Q: What is the target, and where does the binder sit?

A: It is the phosphohistidine phosphatase SixA from Cyclobacteriaceae, possibly just one domain of it. The site combines an exposed strand with neighboring helices and loops.

Q: These are the starting sequences.

Target: MKQLFLLRHGEAGFSQGSDFQRQLTEKGRENLVRMGKSLDKKLKSVDLMYCSTAQRTMETADLIGKYITIKESMFTKVIYHGDMGDMIALLEKTSSSVDSCLLVGHNPTISLLLAHLSDENYLGLQPGMMAVIDLEISEWKMIGFGTGILKEIIQ

Minibinder: MELDAAEMRSRRIGGLPVYDFPLADSDTIVVAVLDSPKSAITVNADGTLTVNVSGPVREERRR

Modelled complex:
């Protein structure tokens, strides 16, 4: 069995520069800290994190990483620009030695992925929400429609 | 030294934060240890990362 955690970045403000450079708001950071403290009771580590290179997702990952151990990380623009199929393609390539994976990304794509994997109606994740999915697969290349069970939403 | 990268990987090896920067259109991976990653890594307007490496770097092939 594999576990997948889908995290939408925290609340972000406007940027004078590009959208990539939008930073978390103070409220967004405070909410992530609160969520991170509640994770200490539920989650100790993840084997691999995929994270968008947007400032707000990198800041989100940094804050969460103070509360859980992230053993390996991959930061890529694909998560910013890509669609659900691109997210699935990243996950499919994950080593079979990885048992738990975190994906830090953006709506609507991350919420569409949740609905697709769990075979549920679309549920829009709010900023800073984490979905916990148990995948009924032995290897990541088997990931697909309806292979997961949504266990919990953490915020 | 200054690098621009479209992706970055990190892992801990013996407690050291080791970073890999796969180069586009190449089998080459630049490997570095970053002492202060928050100050060393900047998100550019186009979503690439500018990384300032003050220590030694190594080049490795993928695989």
């Amino acid at each position: 069995m594999k576990q997948l955690f889908l995290l939408r970045h925290g609340e972000a403000g406007f940027s004078q520069g590009s959208d990539f450079q939008r930073q978390l708001t103070e409220k967004g950071r405070e909410n992530l800290v609160r969520m991170g403290k509640s994770l200490d009771k539920k989650l100790k580590s993840v084997d691999l994190m995929y994270c968008s290179t947007a400032q707000r997702t990198m800041e989100t990952a940094d804050l969460i990483g103070k509360y859980i151990t992230i053993k390996e990380s991959m930061f890529t623009k694909v998560i910013y620009h890509g669609d659900m199929g691109d997210m699935i393609a990243l996950l499919e390539k994950t080593s079979s030695s990885v048992d738990s994976c975190l994906l830090v990304g953006h709506n609507p794509t991350i919420s569409l992925l949740l609905a697709h994997l769990s075979d549920e109606n679309y549920l829009g994740l709010q900023p800073g929400m984490m979905a916990v999915i148990d995948l009924e697969i032995s290897e990541w290349k088997m990931i697909g429609f309806g292979t997961g069970i949504l266990k919990e939403i953490i915020q | 030294m200054e690098l621009d990268a479209a992706e970055m990987r990190s892992r801990r090896i013996g407690g050291l934060p080791v970073y890999d920067f796969p180069l586009a259109d190449s089998d080459t991976i630049v490997v570095a240890v970053l002492d202060s990653p928050k100050s060393a890594i900047t998100v550019n307007a186009d979503g690439t990362l500018t990384v300032n490496v003050s220590g030694p770097v190594r080049e490795e092939r993928r695989r």

How are mutations judged?

A: Every effect comes from comparing predicted complexes, so structures and outcomes alike are computed, not measured. Each design mutates the best binder so far, called the template.

Q: What does S10→V + K38→R + E59→V do? Binder S10 pairs its backbone with target S73, K38 forms a salt bridge with target D62 near K66, and E59 has no stable contact.

A: The modelled interface improves greatly, making this the template. V10 keeps the pairing and adds side-chain contact with target S73 and F75, R38 keeps the salt bridge, and V59 stays clear. Valine suits strands and aromatic neighbors, which may help, though no mutation is isolated.

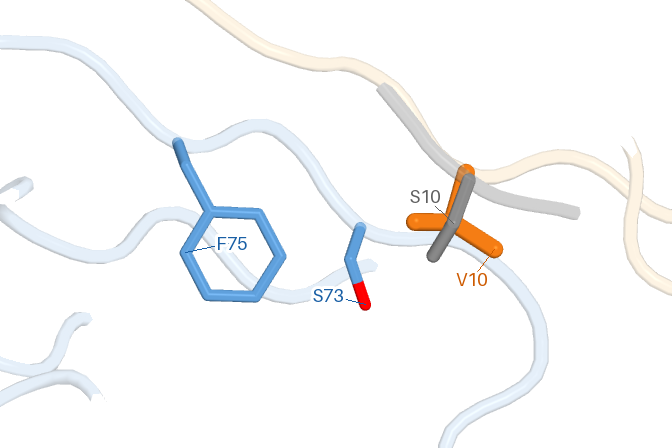
S10→V beside target S73 and F75, with the old side chain gray, the new one orange and target residues blue. Here and below, any dashes link polar atoms that lie close in one sampled model; the text goes by what most predictions agree on, which may be fewer bonds.

Q: What about M8→L + V43→L + A45→E? M8 pairs with and rests against target F75. V43 lies against target F20 and Q55, and the backbones of V43 and A45 hydrogen-bond to target Q21 and S18, respectively.

A: The calculation strongly disfavors it. No reliable binding arrangement emerges, so the cause cannot be traced.

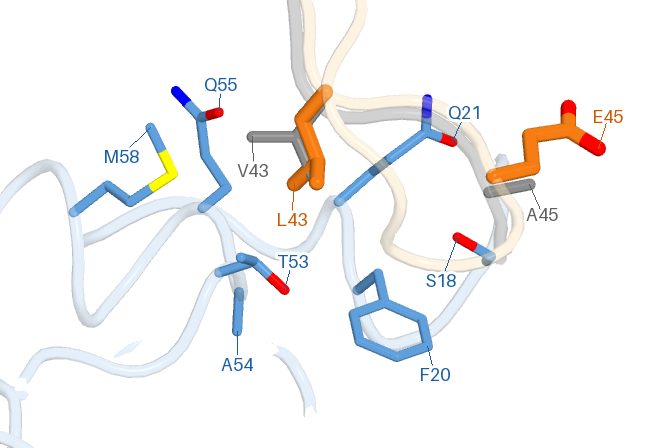
V43→L + A45→E near target S18, F20, Q21 and Q55.

Q: And R9→I + R12→E + V43→W? R9 touches target M74, R12 touches target K71, and V43 sits against target F20 and Q55.

A: The modelled interface deteriorates sharply. I9 touches target E72 and M74, while E12 only grazes K71. W43 lies on target T53, M58 and F75, and binder L49 loses T53 and M58, suggesting that the bulky ring displaces it.

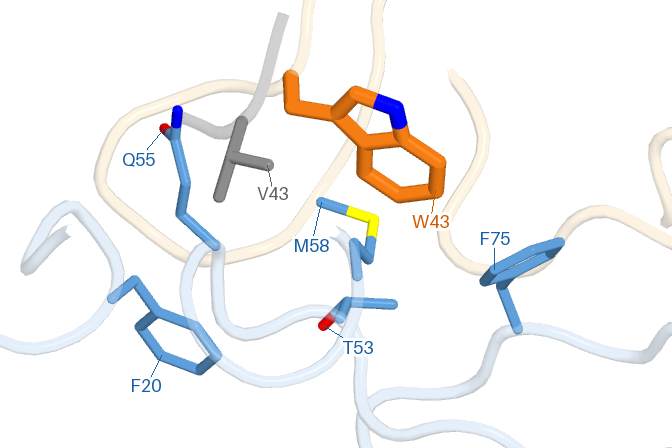
V43→W among target F20, T53, Q55, M58 and F75.

Q: P22→A changes a strand residue with no stable target contact. How does it fare?

A: It is favored by the calculation and becomes the template. A22 makes no contact either, but binder E7 gains a hydrogen bond to target T76. Proline lacks the backbone NH used in sheet pairing, so removing it may steady the fold.

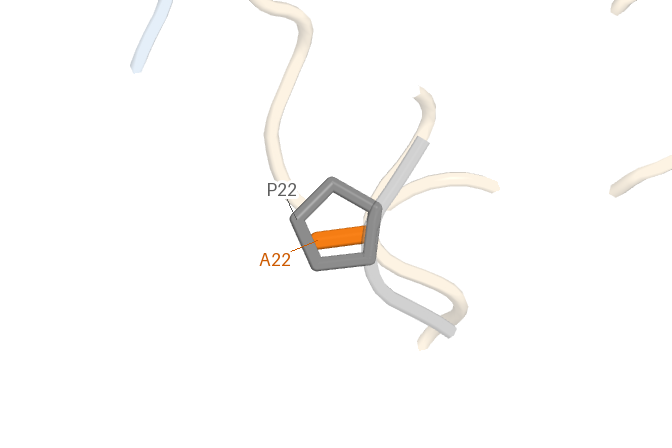
P22→A, with no target residue close enough to draw.

Q: And D4→R, in the binder's first strand, also without a lasting contact?

A: The modelled interface is essentially unchanged, and the template stays. R4 finds no partner either, probably why reversing the charge matters little.

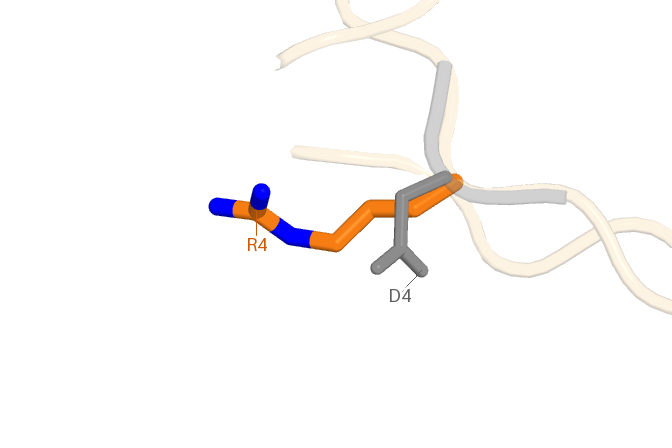
D4→R, with no target residue within drawing range.

Q: What follows from R9→Y + V10→A + R38→L? In this template, R9 bridges to target E72 and touches M74, V10 pairs with and touches target S73, and R38 just brushes target D62.

A: The design is heavily disfavored by the calculation. Y9 keeps target M74 but loses the salt bridge, and A10 retains only backbone pairing. L38 reaches target A61, D62 and F75, which apparently cannot offset the lost charge pair and packing.

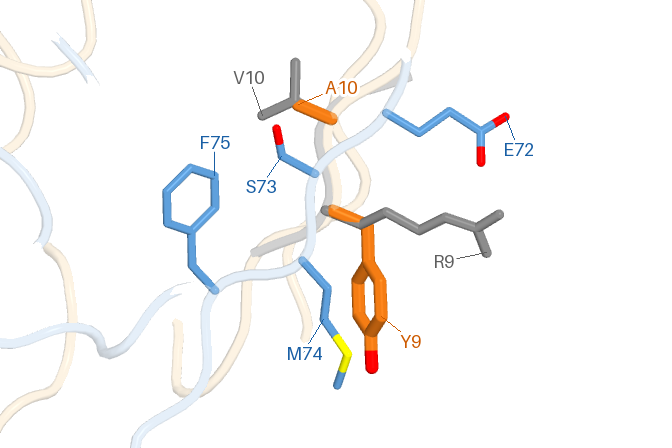
V10→A + R9→Y along target E72, S73, M74 and F75.

Q: How about E7→D + R38→I + L49→I? E7 touches and hydrogen-bonds to target T76, R38 grazes target D62, and L49 rests on target T53 and M58.

A: A large deterioration follows in the modelled interface. D7 keeps its bond and adds target M74, and I38 meets target M58, D62 and F75. I49 loses M58, so leucine's longer reach may matter, although the mutations come together.

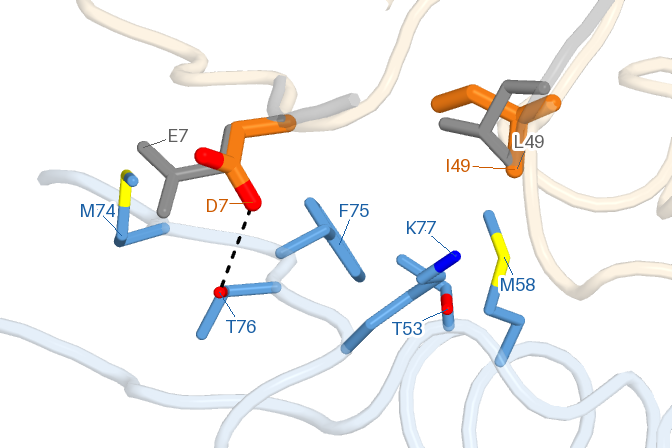
E7→D + L49→I near target T53, M58, M74 and T76.

Q: What about I13→E + L16→Q + F21→L, at binder strand positions with no persistent target contact?

A: The modelled interface improves, and all three enter the template. The new residues also stay off the target, while binder V10 regains a contact with target F75 that the previous template lacks. An indirect effect through the fold is plausible, but the contacts do not establish it.

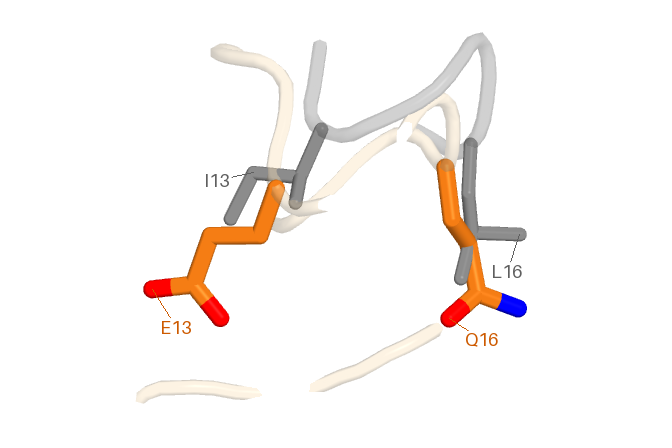
I13→E + L16→Q, with no target residue near enough to show.

Q: G47 hydrogen-bonds through its backbone to target T53. What does G47→D do?

A: The calculation disfavors it by a wide margin. D47 touches target F20, forms a salt bridge with K77 and hydrogen-bonds to H81. However, the backbone bonds from position 47 to target T53 and from binder D46 to target K77 disappear. A side chain here probably disturbs the close backbone fit that glycine allows.

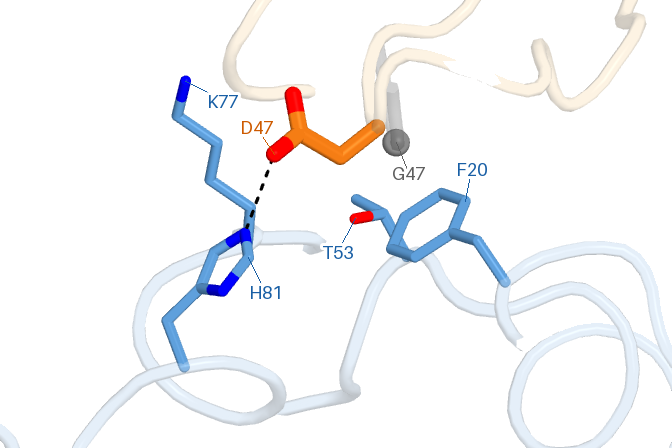
G47→D among target F20, T53, K77 and H81.

Q: And R38→L + A45→E + L49→A? Here R38 bridges to target D62, A45 bonds through its backbone to target S18, and L49 covers target T53 and M58.

A: The modelled interface deteriorates severely, with no dependable placement of the binder. Losing a charge pair and a hydrophobic contact together could be responsible.

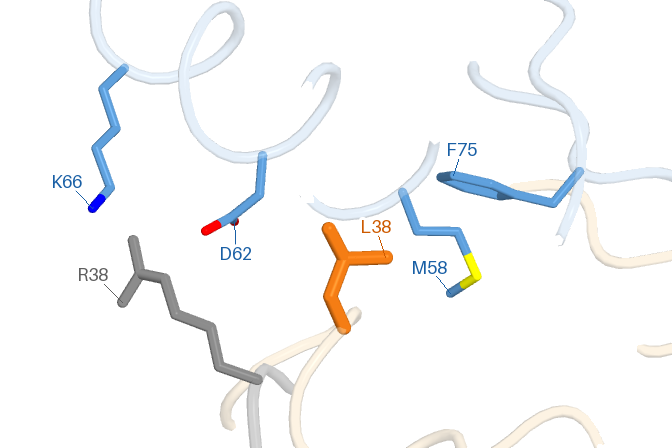
R38→L near target M58, D62, K66 and F75.

Q: What does L49→A do alone, given leucine's contacts with target T53 and M58?

A: It is strongly disfavored by the calculation. A49 has no stable contact, and binder V10 loses target F75. Alanine is probably too short to fill this largely hydrophobic patch.

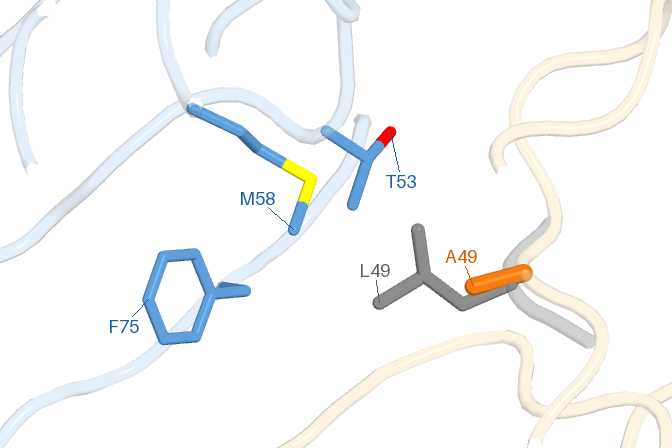
L49→A facing target T53, M58 and F75.

Q: How does E7→P + M8→R + V43→K fare? E7 bonds to target T76, M8 pairs with target F75, and V43 contacts target F20, Q21 and Q55.

A: The modelled interface deteriorates badly, and the binder's position is uncertain. Proline may disrupt the strand, and the new charges may suit the aromatic neighbors poorly.

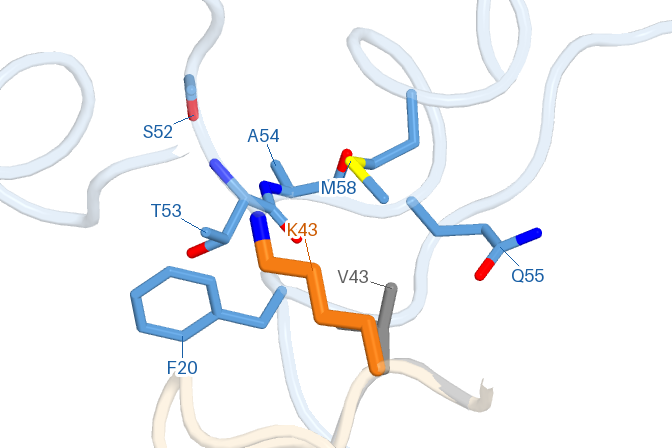
V43→K laid onto the template's pose, near target F20, Q55 and M58.

Q: And T48→A, where threonine only skims target K77?

A: The calculation is about indifferent, so the template keeps T48. A48 skims K77 too, suggesting that this side chain contributes little.

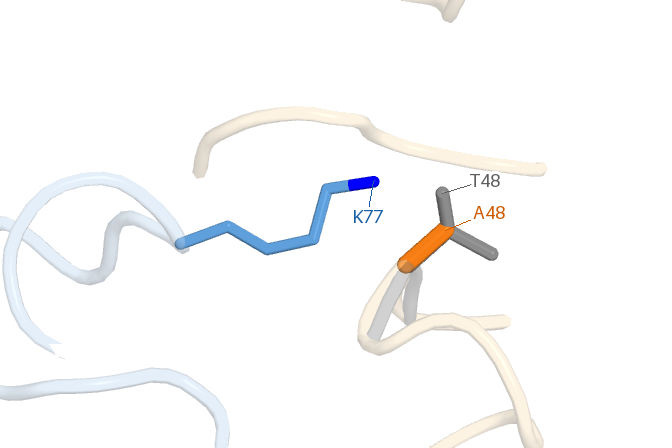
T48→A beside target K77.

Q: What comes of R11→V + D46→Y + L49→F? R11 lies against target E72, the D46 backbone bonds to target K77, and L49 sits on target T53 and M58.

A: This design is greatly disfavored by the calculation. V11 keeps target E72, and F49 adds target F75 to leucine's contacts. Y46 loses the backbone bond and merely grazes target F20 and K77. A disturbed loop or the lost positive charge near E72 could outweigh the added packing.

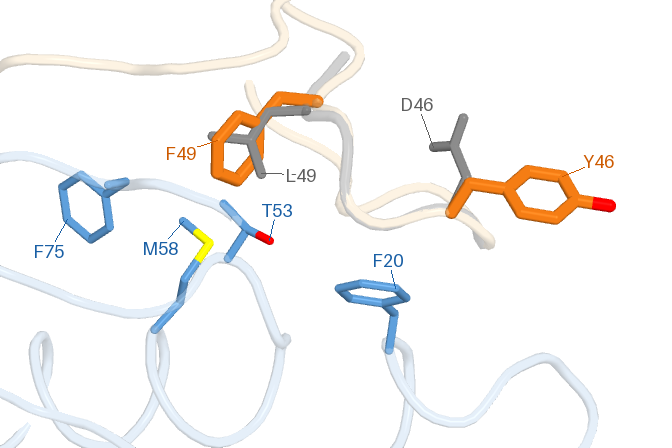
L49→F + D46→Y near target F20, T53, M58 and F75.

Q: How about E7→R + A45→I + D46→S? The old residues hydrogen-bond to target T76, S18 and K77, respectively.

A: There is a steep deterioration in the modelled interface, and no trustworthy arrangement to inspect. Replacing two acids may remove attraction to target K77, but that is conjecture.

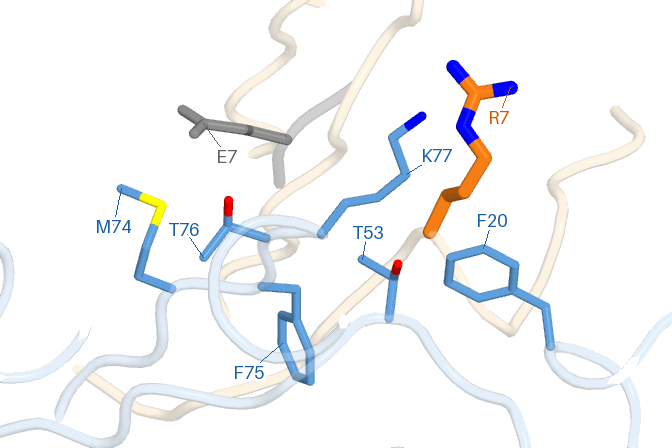
E7→R laid onto the template's pose, near target T76 and K77.

Q: And E7→Y + R9→L + G47→N? E7 bonds to target T76, R9 bridges to target E72, and G47 bonds to target T53.

A: The calculation strongly disfavors the combination and cannot place it confidently. Losing glycine may hurt, as with G47→D, though the strand mutations could also contribute.

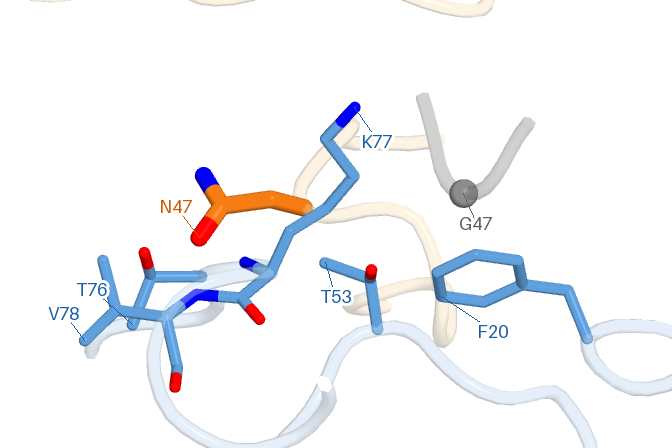
G47→N laid onto the template's pose, near target F20, T53 and K77.

Q: What about E7→A + R9→Q + L49→M? The old residues engage target T76, E72 with M74, and T53 with M58, respectively.

A: The modelled interface deteriorates markedly. M49 preserves leucine's contacts, but A7 and Q9 only brush the target strand. The lost hydrogen bond and salt bridge seem the likelier causes.

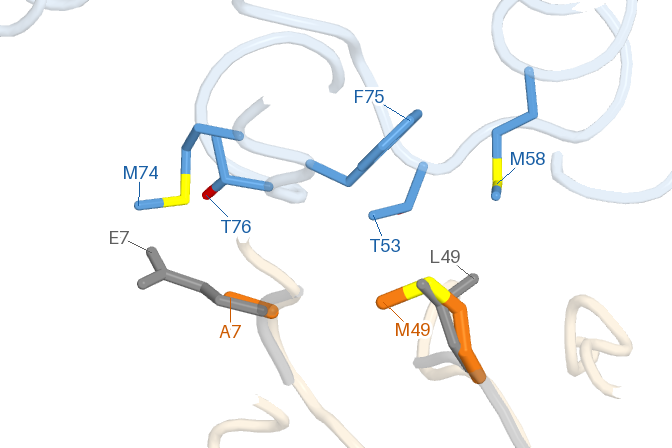
L49→M + E7→A near target T53, M58, F75 and T76.

Q: Which design is best overall?

A: It is the template carrying S10→V + I13→E + L16→Q + F21→L + P22→A + K38→R + E59→V. The calculation strongly favors it over the start, and its interface is confidently predicted.

Final binder: MELDAAEMRVRREGGQPVYDLALADSDTIVVAVLDSPRSAITVNADGTLTVNVSGPVRVERRR

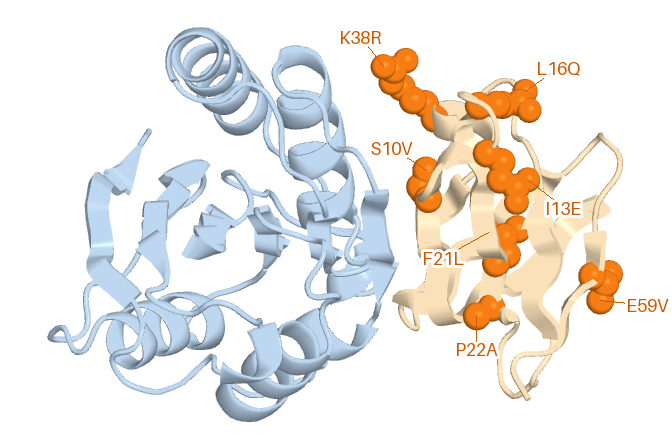
The final complex, with the target pale blue, the binder pale orange and side chains that differ from the start as orange spheres.

Q: What does this target want from a binder?

A: The predictions favor a binder strand paired with target S73 and F75, with hydrophobic M8 and V10 against F75. Alongside, they favor acidic E7 bonding to target T76 and basic R9 and R38 facing target E72 and D62. Compact V43 suits target F20 and Q55. These preferences come from combined mutations.

Single mutations support two more firmly: a leucine-sized hydrophobic side chain at binder position 49, over target T53 and M58, and glycine at 47, where the backbones of binder residues 45 to 47 bond to target S18, K77 and T53. Away from the interface, alanine is favored over the strand proline at 22.

The predictions argue against shrinking L49, enlarging V43, or trading those backbone bonds and charge pairs for extra side-chain contacts.